The target is a multidrug transporter from Erysipelotrichaceae, possibly just one domain of it.

Target sequence: MYDVNEKDWKILRKKVPVWQENYMEKLNKEYIEILQREHPASQNFWDLEKRIYKDKKSIGVIIDMRRSRMIENILEFLYDK

Starting antibody Fv, with heavy (HC) and light (LC) chains each numbered sequentially: VH: EVQLQQSGPELVQPGASVKISCKTSGYDFLFQIIHWVKQSHGKSLEWIGGIVPLVLEISYKQSFKDKATLTVDKSSSTAYMELNSLTSEDSAVYYCATGKLAYWGQGTLVTVSA VL: DILLTQSPAILSVSPGERVSFSCRASQSISKSLHWFQQRINGSPRLLIEYASKLASGIPSRFSGSGSGTDFTLTINSVESEDIADYYCQQSYSRKPTFGSGTKLEIK

Computed backbone of the complex, before any changes:
């Protein structure tokens, strides 16, 4: 259980939407790279679909604004492999 | 511009303690891990531990668990590492680093001699 | 702890030659392997992140490849400023580890 003061919560709440947009911009660049691979077009399409299916469940795409979930999400992102 | 400025060199006697500072600027201090890394002369880099200022979560390499203590001061955006019970084996350059190790301090030389 | 083994310990090459640095992990770490340069009296400098992504400000003569356990850093045309030690580092676990390093010497 993490104890975060109200000042830090206000900072966090303002930054999370900006962080999410930056993360999704990074994902979009990776999706473009998938589509540009030298494979049959249908393979690139289904590789992208698999990637989006995985990513749509990720922390940076689905951000839970509840305080306890927000802290867990940030820690997972900091330790992102 | 991200900057990590470490305190200056330390010459200390065996058995003493030393506290190294790492003052940060140019990024959001609360939302990055501060790592500490040891490098003995002519040797590889060895991770000591890391601290997350937002929640004060700390992890250590097992061999440093009784040697190093990591703290932060959120108000000054400064991280600290204290090394206790110093021996000649602790003589090294110590670095702080952040941004998934993309940004490094200049290093702090600690020399333990009688 | 995840052990990273770098080989060889020393590489000695002439300017303009291609050189490759090897890093082998004791277990699969996917692409969570990063490369650093450290010049004499300098702090480590990030070169490659996630096996193959060139870090900001790093010359294109540097490249990286690999996945799983075997990773390679390549300089396609060595320059005199590349004299340094090179380290691999893994972020697969929450406790990073570094390889022992490879020293690059220029003849």

All structures and outcomes here come from computational predictions of the interface, and none has been measured.

## Step 1: CDRs H2 and L3

HC valine 55 to isoleucine, LC serine 91 to glutamine and LC arginine 94 to isoleucine make predicted binding much weaker than in the starting design, our first baseline. There, HC Val55 rests against target Tyr2 and Ile71, and LC Arg94 against target Tyr79. The variant cannot be placed reliably, so the cause is unclear.

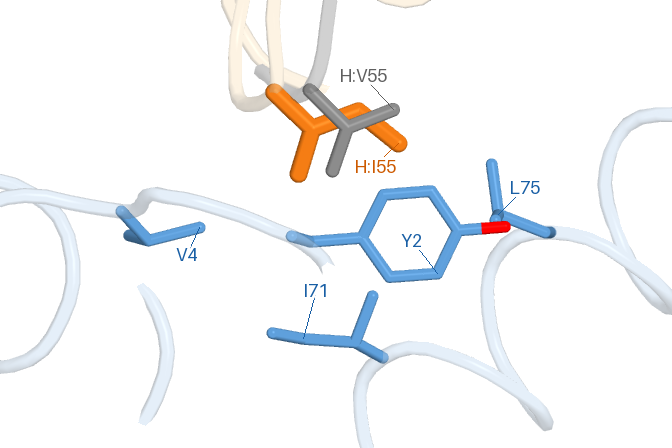
HC valine 55 to isoleucine, with the old side chain gray, the new one orange, and target Tyr2, Val4, Ile71 and Leu75 blue. These views use one predicted model apiece and draw its polar contacts as dashes; the text counts only contacts that most of the models share.

## Step 2: CDR H1

HC aspartate 28 to phenylalanine and HC isoleucine 33 to leucine are predicted to stabilize the complex, and both enter the baseline. HC Phe28 gives up a salt bridge to target Lys15 but packs against Ile11, Leu12 and Lys15. HC Leu33 keeps target Leu78 and Tyr79. Covering more nonpolar helix surface plausibly outweighs the lost charge pair.

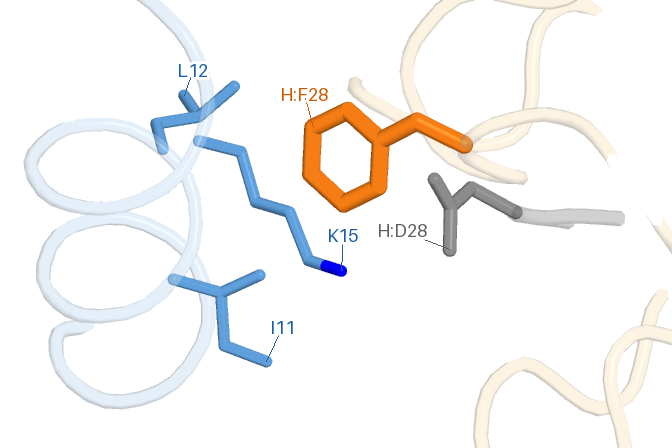
HC aspartate 28 to phenylalanine, beside target Ile11, Leu12 and Lys15.

## Step 3: CDRs H2 and L3

HC glutamate 57 to lysine, HC isoleucine 58 to threonine and LC arginine 94 to glutamate leave predicted binding about the same, so the baseline stays. Both charge-reversed residues lie against target Tyr79, although HC 57 loses its hydrogen bond there. HC 58 makes no consistent contact. Neither original charge looks essential, though opposing effects could cancel.

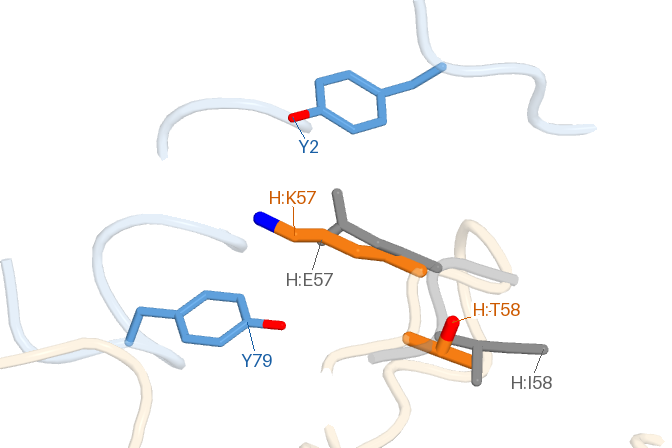
HC glutamate 57 to lysine and isoleucine 58 to threonine, with target Tyr2 and Tyr79.

## Step 4: CDRs H1 and H2

HC leucine 33 to isoleucine and HC leucine 54 to phenylalanine are expected to reduce affinity sharply. HC 33 keeps its partners, while HC Phe54 retains target Val4 but exchanges Ile71 and Ile74 for Leu12. HC Phe31 also shifts from target Val16 to Phe77, so the two rings may be competing for space.

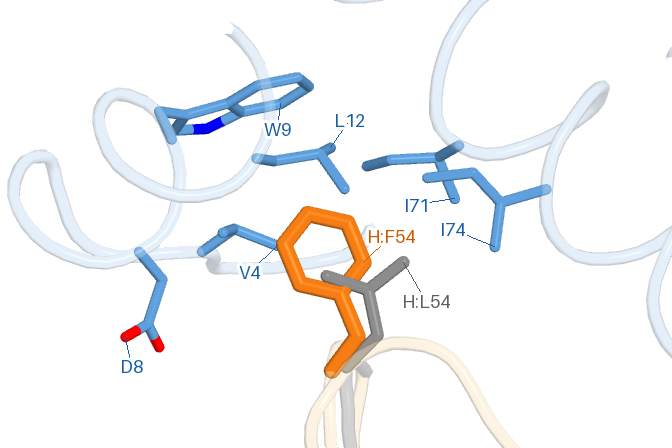
HC leucine 54 to phenylalanine, among target Val4, Leu12, Ile71 and Ile74.

## Step 5: CDR H1

With HC phenylalanine 28 to tyrosine and HC leucine 33 to phenylalanine, predicted binding is much weaker. HC Tyr28 loses target Leu12, while HC Phe33 still meets target Leu78 and Tyr79. The hydroxyl may suit the nonpolar patch poorly, or the ring at HC 33 may be too bulky.

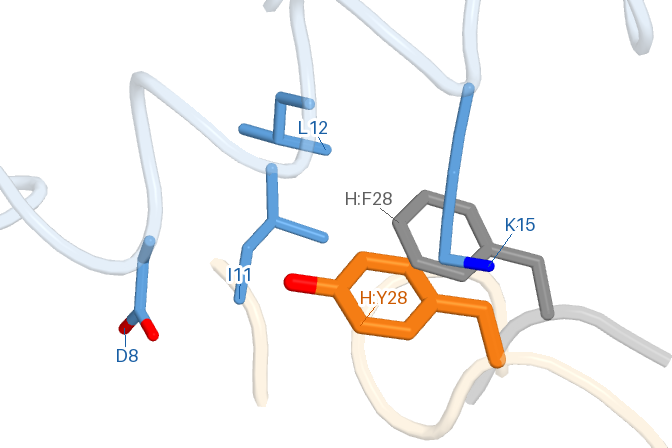
HC phenylalanine 28 to tyrosine, near target Ile11, Leu12 and Lys15.

## Step 6: CDRs L2 and L3

LC tyrosine 50 to isoleucine and LC tyrosine 92 to aspartate make little difference to predicted binding and are not kept. Both tyrosines lean on target Lys81, which their replacements only graze. That packing may be worth little, or a new hydrogen bond from LC Ser91 to the same lysine's backbone may compensate.

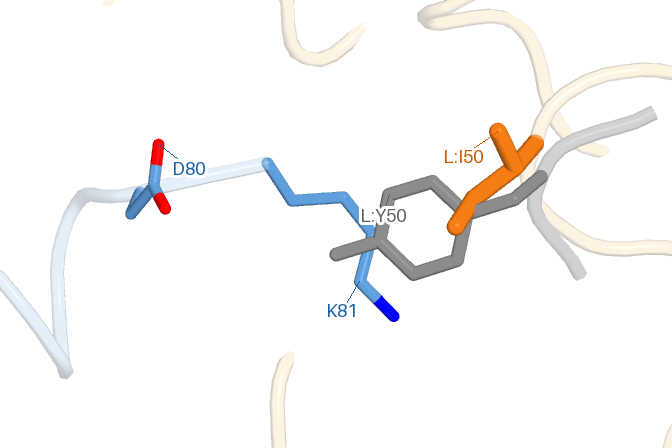
LC tyrosine 50 to isoleucine, with target Asp80 and Lys81.

## Step 7: CDR H1

HC phenylalanine 28 to isoleucine and HC leucine 30 to phenylalanine are predicted to destabilize the complex greatly. HC Phe30 adds target Ile11 to its Asp8 contact, but HC Ile28 loses target Ile11 and Leu12, keeping only Lys15. The shorter, branched side chain probably cannot span this helix face.

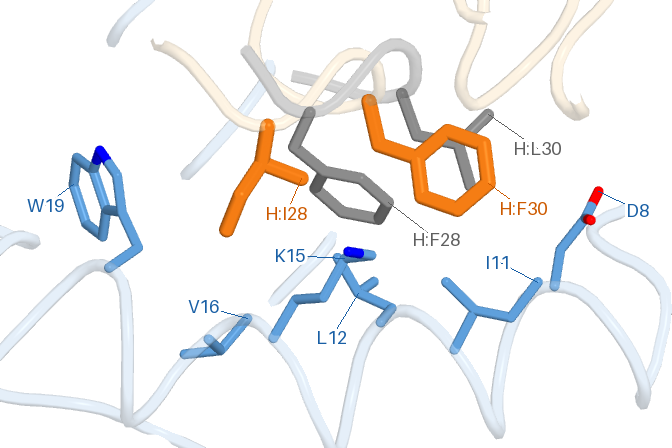
HC phenylalanine 28 to isoleucine and leucine 30 to phenylalanine, along target Asp8, Ile11, Leu12 and Lys15.

## Step 8: CDRs H1 and L3

HC leucine 33 to proline and LC tyrosine 92 to phenylalanine give far weaker predicted binding. No dependable model shows what becomes of their contacts with target Leu78, Tyr79 and Lys81. Proline, which restricts the backbone, is the likelier cause, since LC 92 tolerates a harsher substitution in step 6.

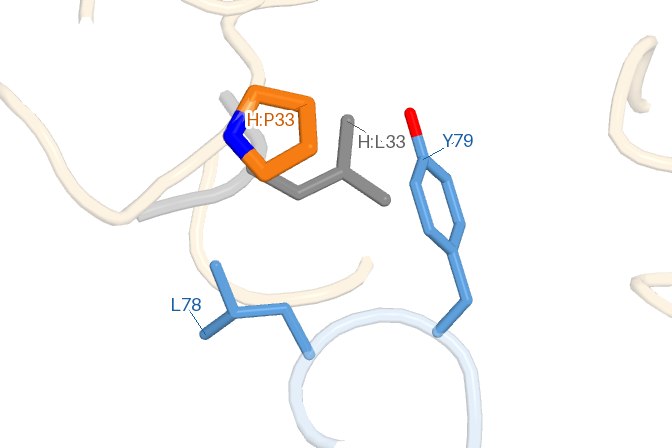
HC leucine 33 to proline, beside target Leu78 and Tyr79.

## Step 9: CDRs H2, H3 and L3

HC valine 55 to threonine, HC lysine 100 to proline and LC serine 91 to methionine are expected to reduce affinity severely. In the baseline, HC Val55 touches target Tyr2, and HC Lys100 hydrogen-bonds to the backbone of target Phe77. Proline could remove that bond, but the variant's placement is too uncertain to tell.

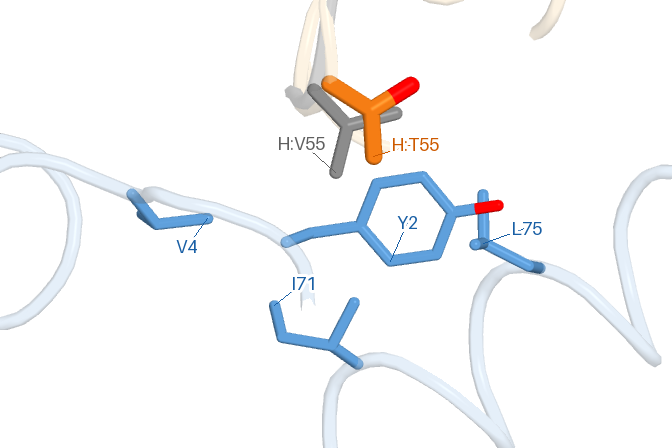
HC valine 55 to threonine, overlaid on the baseline pose near target Tyr2 and Ile71.

## Step 10: CDR H1

HC leucine 30 to phenylalanine and HC phenylalanine 31 to isoleucine make predicted binding stronger, and both are kept. HC Phe30 extends beyond target Asp8 to Ile11 and Leu12. HC Ile31 keeps target Trp19 and Ile74, trading Leu12 and Val16 for Phe77. Unlike in step 7, HC Phe28 remains, suggesting that the two rings cover the helix well together.

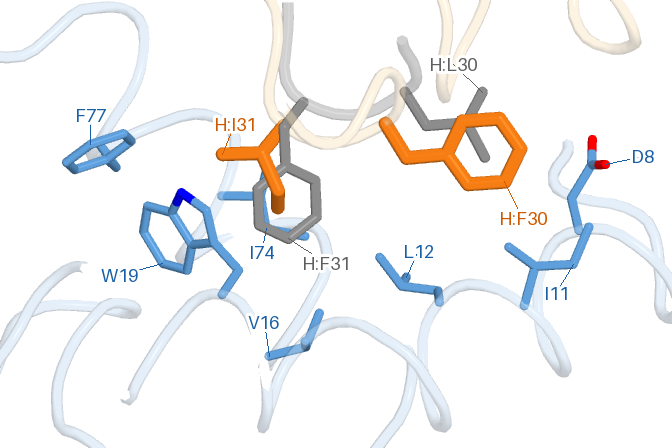
HC leucine 30 to phenylalanine and phenylalanine 31 to isoleucine, with target Ile11, Leu12, Trp19 and Phe77.

## Step 11: CDRs H1 and H2

After HC leucine 33 to tyrosine and HC valine 55 to leucine, predicted binding is far weaker. The baseline has HC Leu33 against target Leu78 and Tyr79, and HC Val55 against target Tyr2. Both replacements are larger, so crowding is plausible, though no trustworthy structure confirms it.

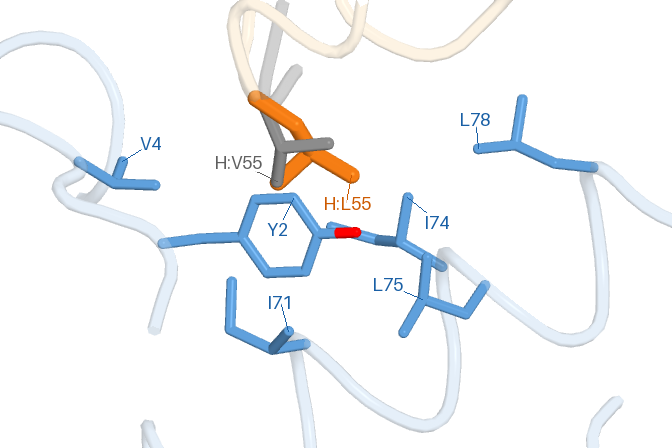
HC valine 55 to leucine, near target Tyr2, Ile71 and Leu75.

## Step 12: CDRs H1 and H2

HC isoleucine 31 to asparagine and HC valine 52 to isoleucine are predicted to destabilize the complex badly. The new contacts are uncertain, but a polar amide would seem ill suited to target Trp19, Ile74 and Phe77. Extra bulk at HC 52, beside target Leu78 and Tyr79, could also contribute.

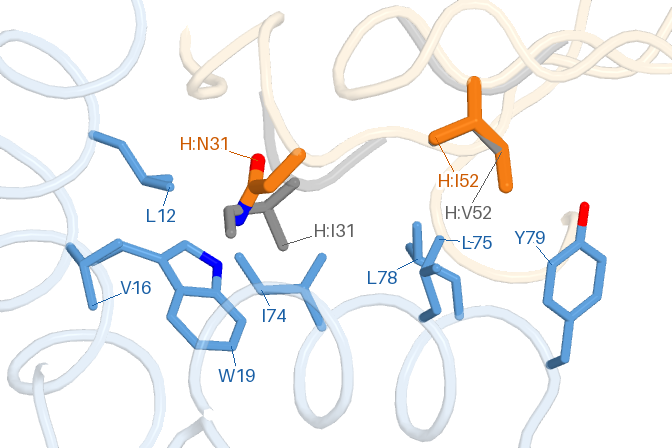
HC isoleucine 31 to asparagine and valine 52 to isoleucine, overlaid on the baseline pose with target Trp19, Ile74, Leu78 and Tyr79.

## Step 13: CDR L3

LC serine 91 to aspartate and LC tyrosine 92 to aspartate weaken predicted binding. Packing by LC 92 on target Lys81 fades, and LC Ser32 and LC Tyr50 lose hydrogen bonds to the target backbone. Since step 6 tolerates LC Asp92, suspicion falls on LC Asp91, or on having two acids near target Asp80.

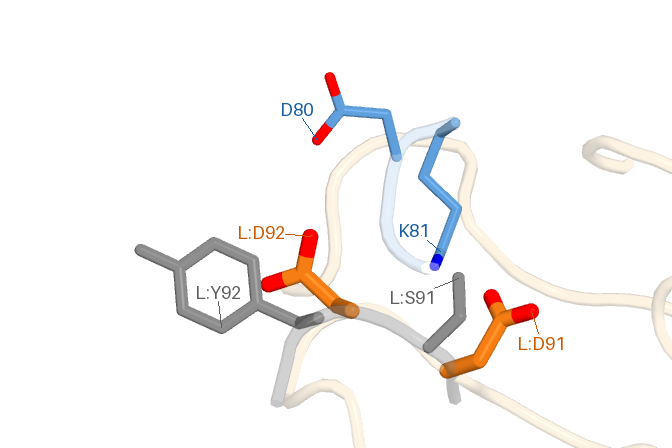
LC serine 91 to aspartate and tyrosine 92 to aspartate, with target Asp80 and Lys81.

## Step 14: CDRs H1 and L2

HC phenylalanine 28 to leucine, HC phenylalanine 30 to serine and LC tyrosine 50 to glutamate are expected to reduce affinity greatly. The variant has no convincing docked arrangement. It lacks both rings covering the target helix from Asp8 to Trp19 and may put an acid near target Asp80, either of which could hurt.

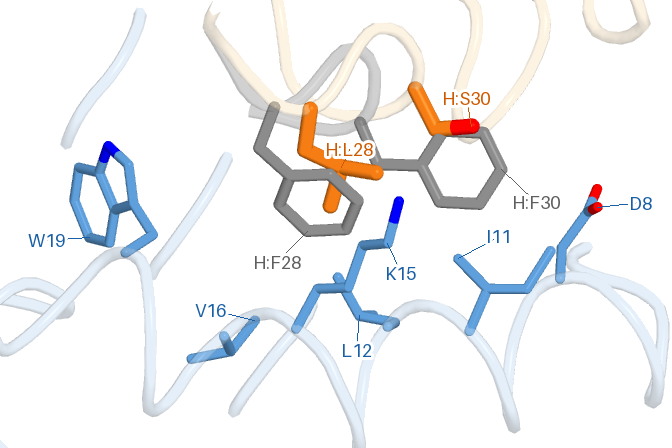
HC phenylalanine 28 to leucine and phenylalanine 30 to serine, overlaid on the baseline pose along target Asp8, Ile11, Leu12 and Trp19.

## Step 15: CDRs H2, H3 and L1

HC proline 53 to valine, HC glycine 99 to lysine and LC serine 32 to isoleucine are predicted to stabilize the complex, and all join the baseline. LC Ile32 replaces a hydrogen bond to the target Lys81 backbone with packing against Asp80 and Lys81.

Neither new HC residue consistently touches the target, so any effect is probably through loop shape. Meanwhile, HC Tyr27 gains packing and a hydrogen bond with target Trp19, and HC Lys100 forms a salt bridge with target Asp80, although some contacts elsewhere are lost.

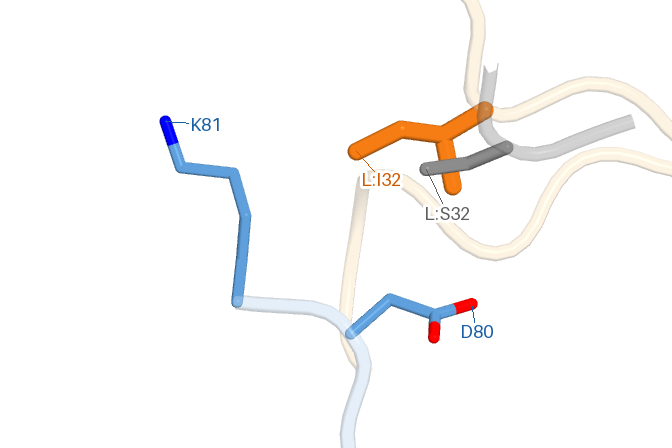
LC serine 32 to isoleucine, beside target Asp80 and Lys81.

## Step 16: CDRs H2 and L3

HC leucine 54 to phenylalanine and LC serine 93 to threonine are expected to enhance affinity, and both carry forward. HC Phe54 keeps target Val4 and Leu12 and adds Asp8, Trp9 and Ile74, while LC Thr93 makes no lasting contact. The same ring appears in step 4's much weaker prediction. The smaller HC Ile31 may now leave it room, though other residues differ too.

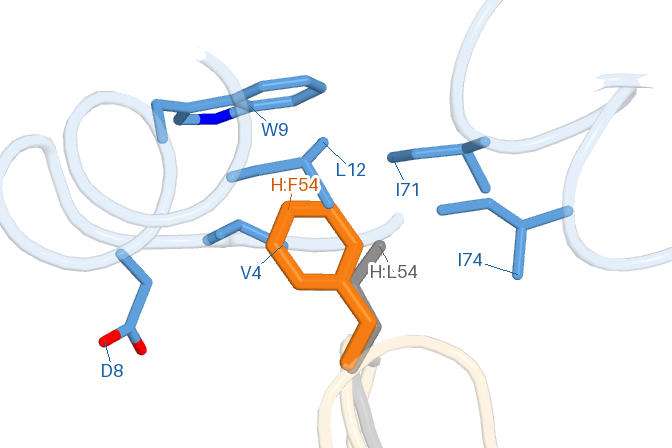
HC leucine 54 to phenylalanine, among target Val4, Asp8, Trp9, Leu12 and Ile74.

## Step 17: CDRs H1 and L3

HC leucine 33 to phenylalanine and LC arginine 94 to aspartate leave predicted binding much weaker. Both baseline residues touch target Tyr79, and LC Arg94 now also hydrogen-bonds to the target Lys81 backbone. Crowding or loss of that bond could be responsible, but the variant cannot be positioned with confidence.

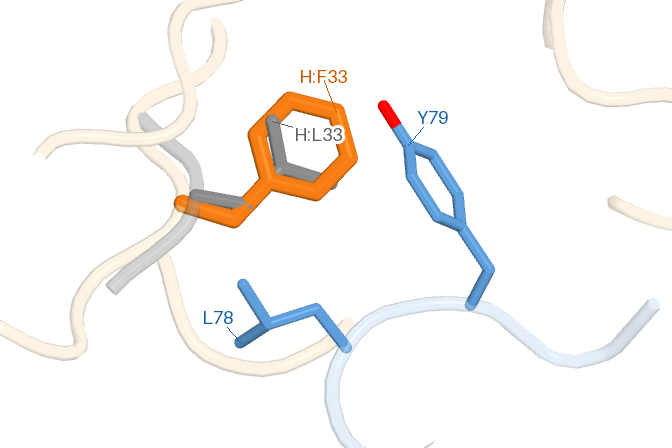
HC leucine 33 to phenylalanine, overlaid on the baseline pose beside target Leu78 and Tyr79.

## Step 18: CDR H1

HC phenylalanine 28 to methionine and HC leucine 33 to methionine are predicted to destabilize the complex, so the baseline stands. HC Met33 keeps its partners, but HC Met28 loses target Ile11 and Leu12, and HC Tyr27 lets go of target Trp19. A flexible chain seems a poor substitute for the broad ring.

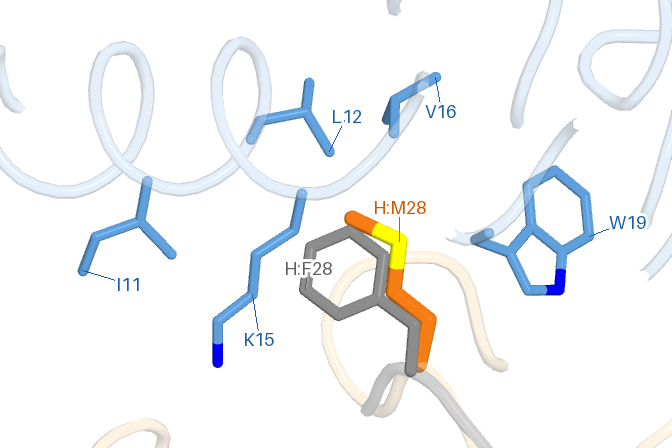
HC phenylalanine 28 to methionine, along target Ile11, Leu12, Lys15, Val16 and Trp19.

## What the predictions favor

The best design is the one from step 16, with a confidently modelled interface and far stronger predicted binding than the start.

Final sequence: VH: EVQLQQSGPELVQPGASVKISCKTSGYFFFIQLIHWVKQSHGKSLEWIGGIVVFVLEISYKQSFKDKATLTVDKSSSTAYMELNSLTSEDSAVYYCATKKLAYWGQGTLVTVSA VL: DILLTQSPAILSVSPGERVSFSCRASQSISKILHWFQQRINGSPRLLIEYASKLASGIPSRFSGSGSGTDFTLTINSVESEDIADYYCQQSYTRKPTFGSGTKLEIK

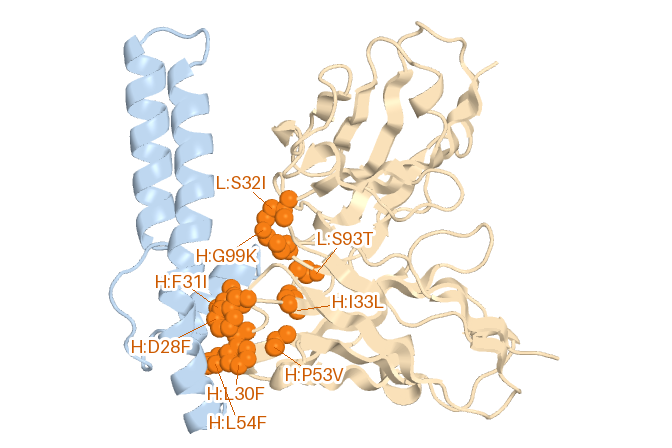
The final complex, with the target pale blue, the binder pale orange and side chains that differ from the start as orange spheres.

The predictions favor broad hydrophobic coverage of the target's helices, although substitutions always come in groups, so individual roles are inferred. Phenylalanines at HC 28, 30 and 54 surround target Leu12 and its neighbors. A compact, nonpolar HC Ile31 meets target Trp19, Ile74 and Phe77, with HC Tyr27 also engaging that tryptophan. Modest aliphatic side chains suit the rest: HC Leu33 on target Leu78 and Tyr79, and valines at HC 52 and 55.

At the target's Asp80 and Lys81, the favored arrangement combines a salt bridge from HC Lys100, packing from LC Ile32 and hydrogen bonds from LC Tyr50, Ser91 and Arg94.

The models argue against replacing HC Phe28, putting aromatics or proline at HC 33, introducing small polar residues at HC 30 or 31, or clustering acids near target Asp80. Every variant that alters HC Val55 or HC Lys100 also fares poorly. Finally, judge a large ring together with its neighbors, since HC Phe54 appears in both a large predicted loss and a predicted gain.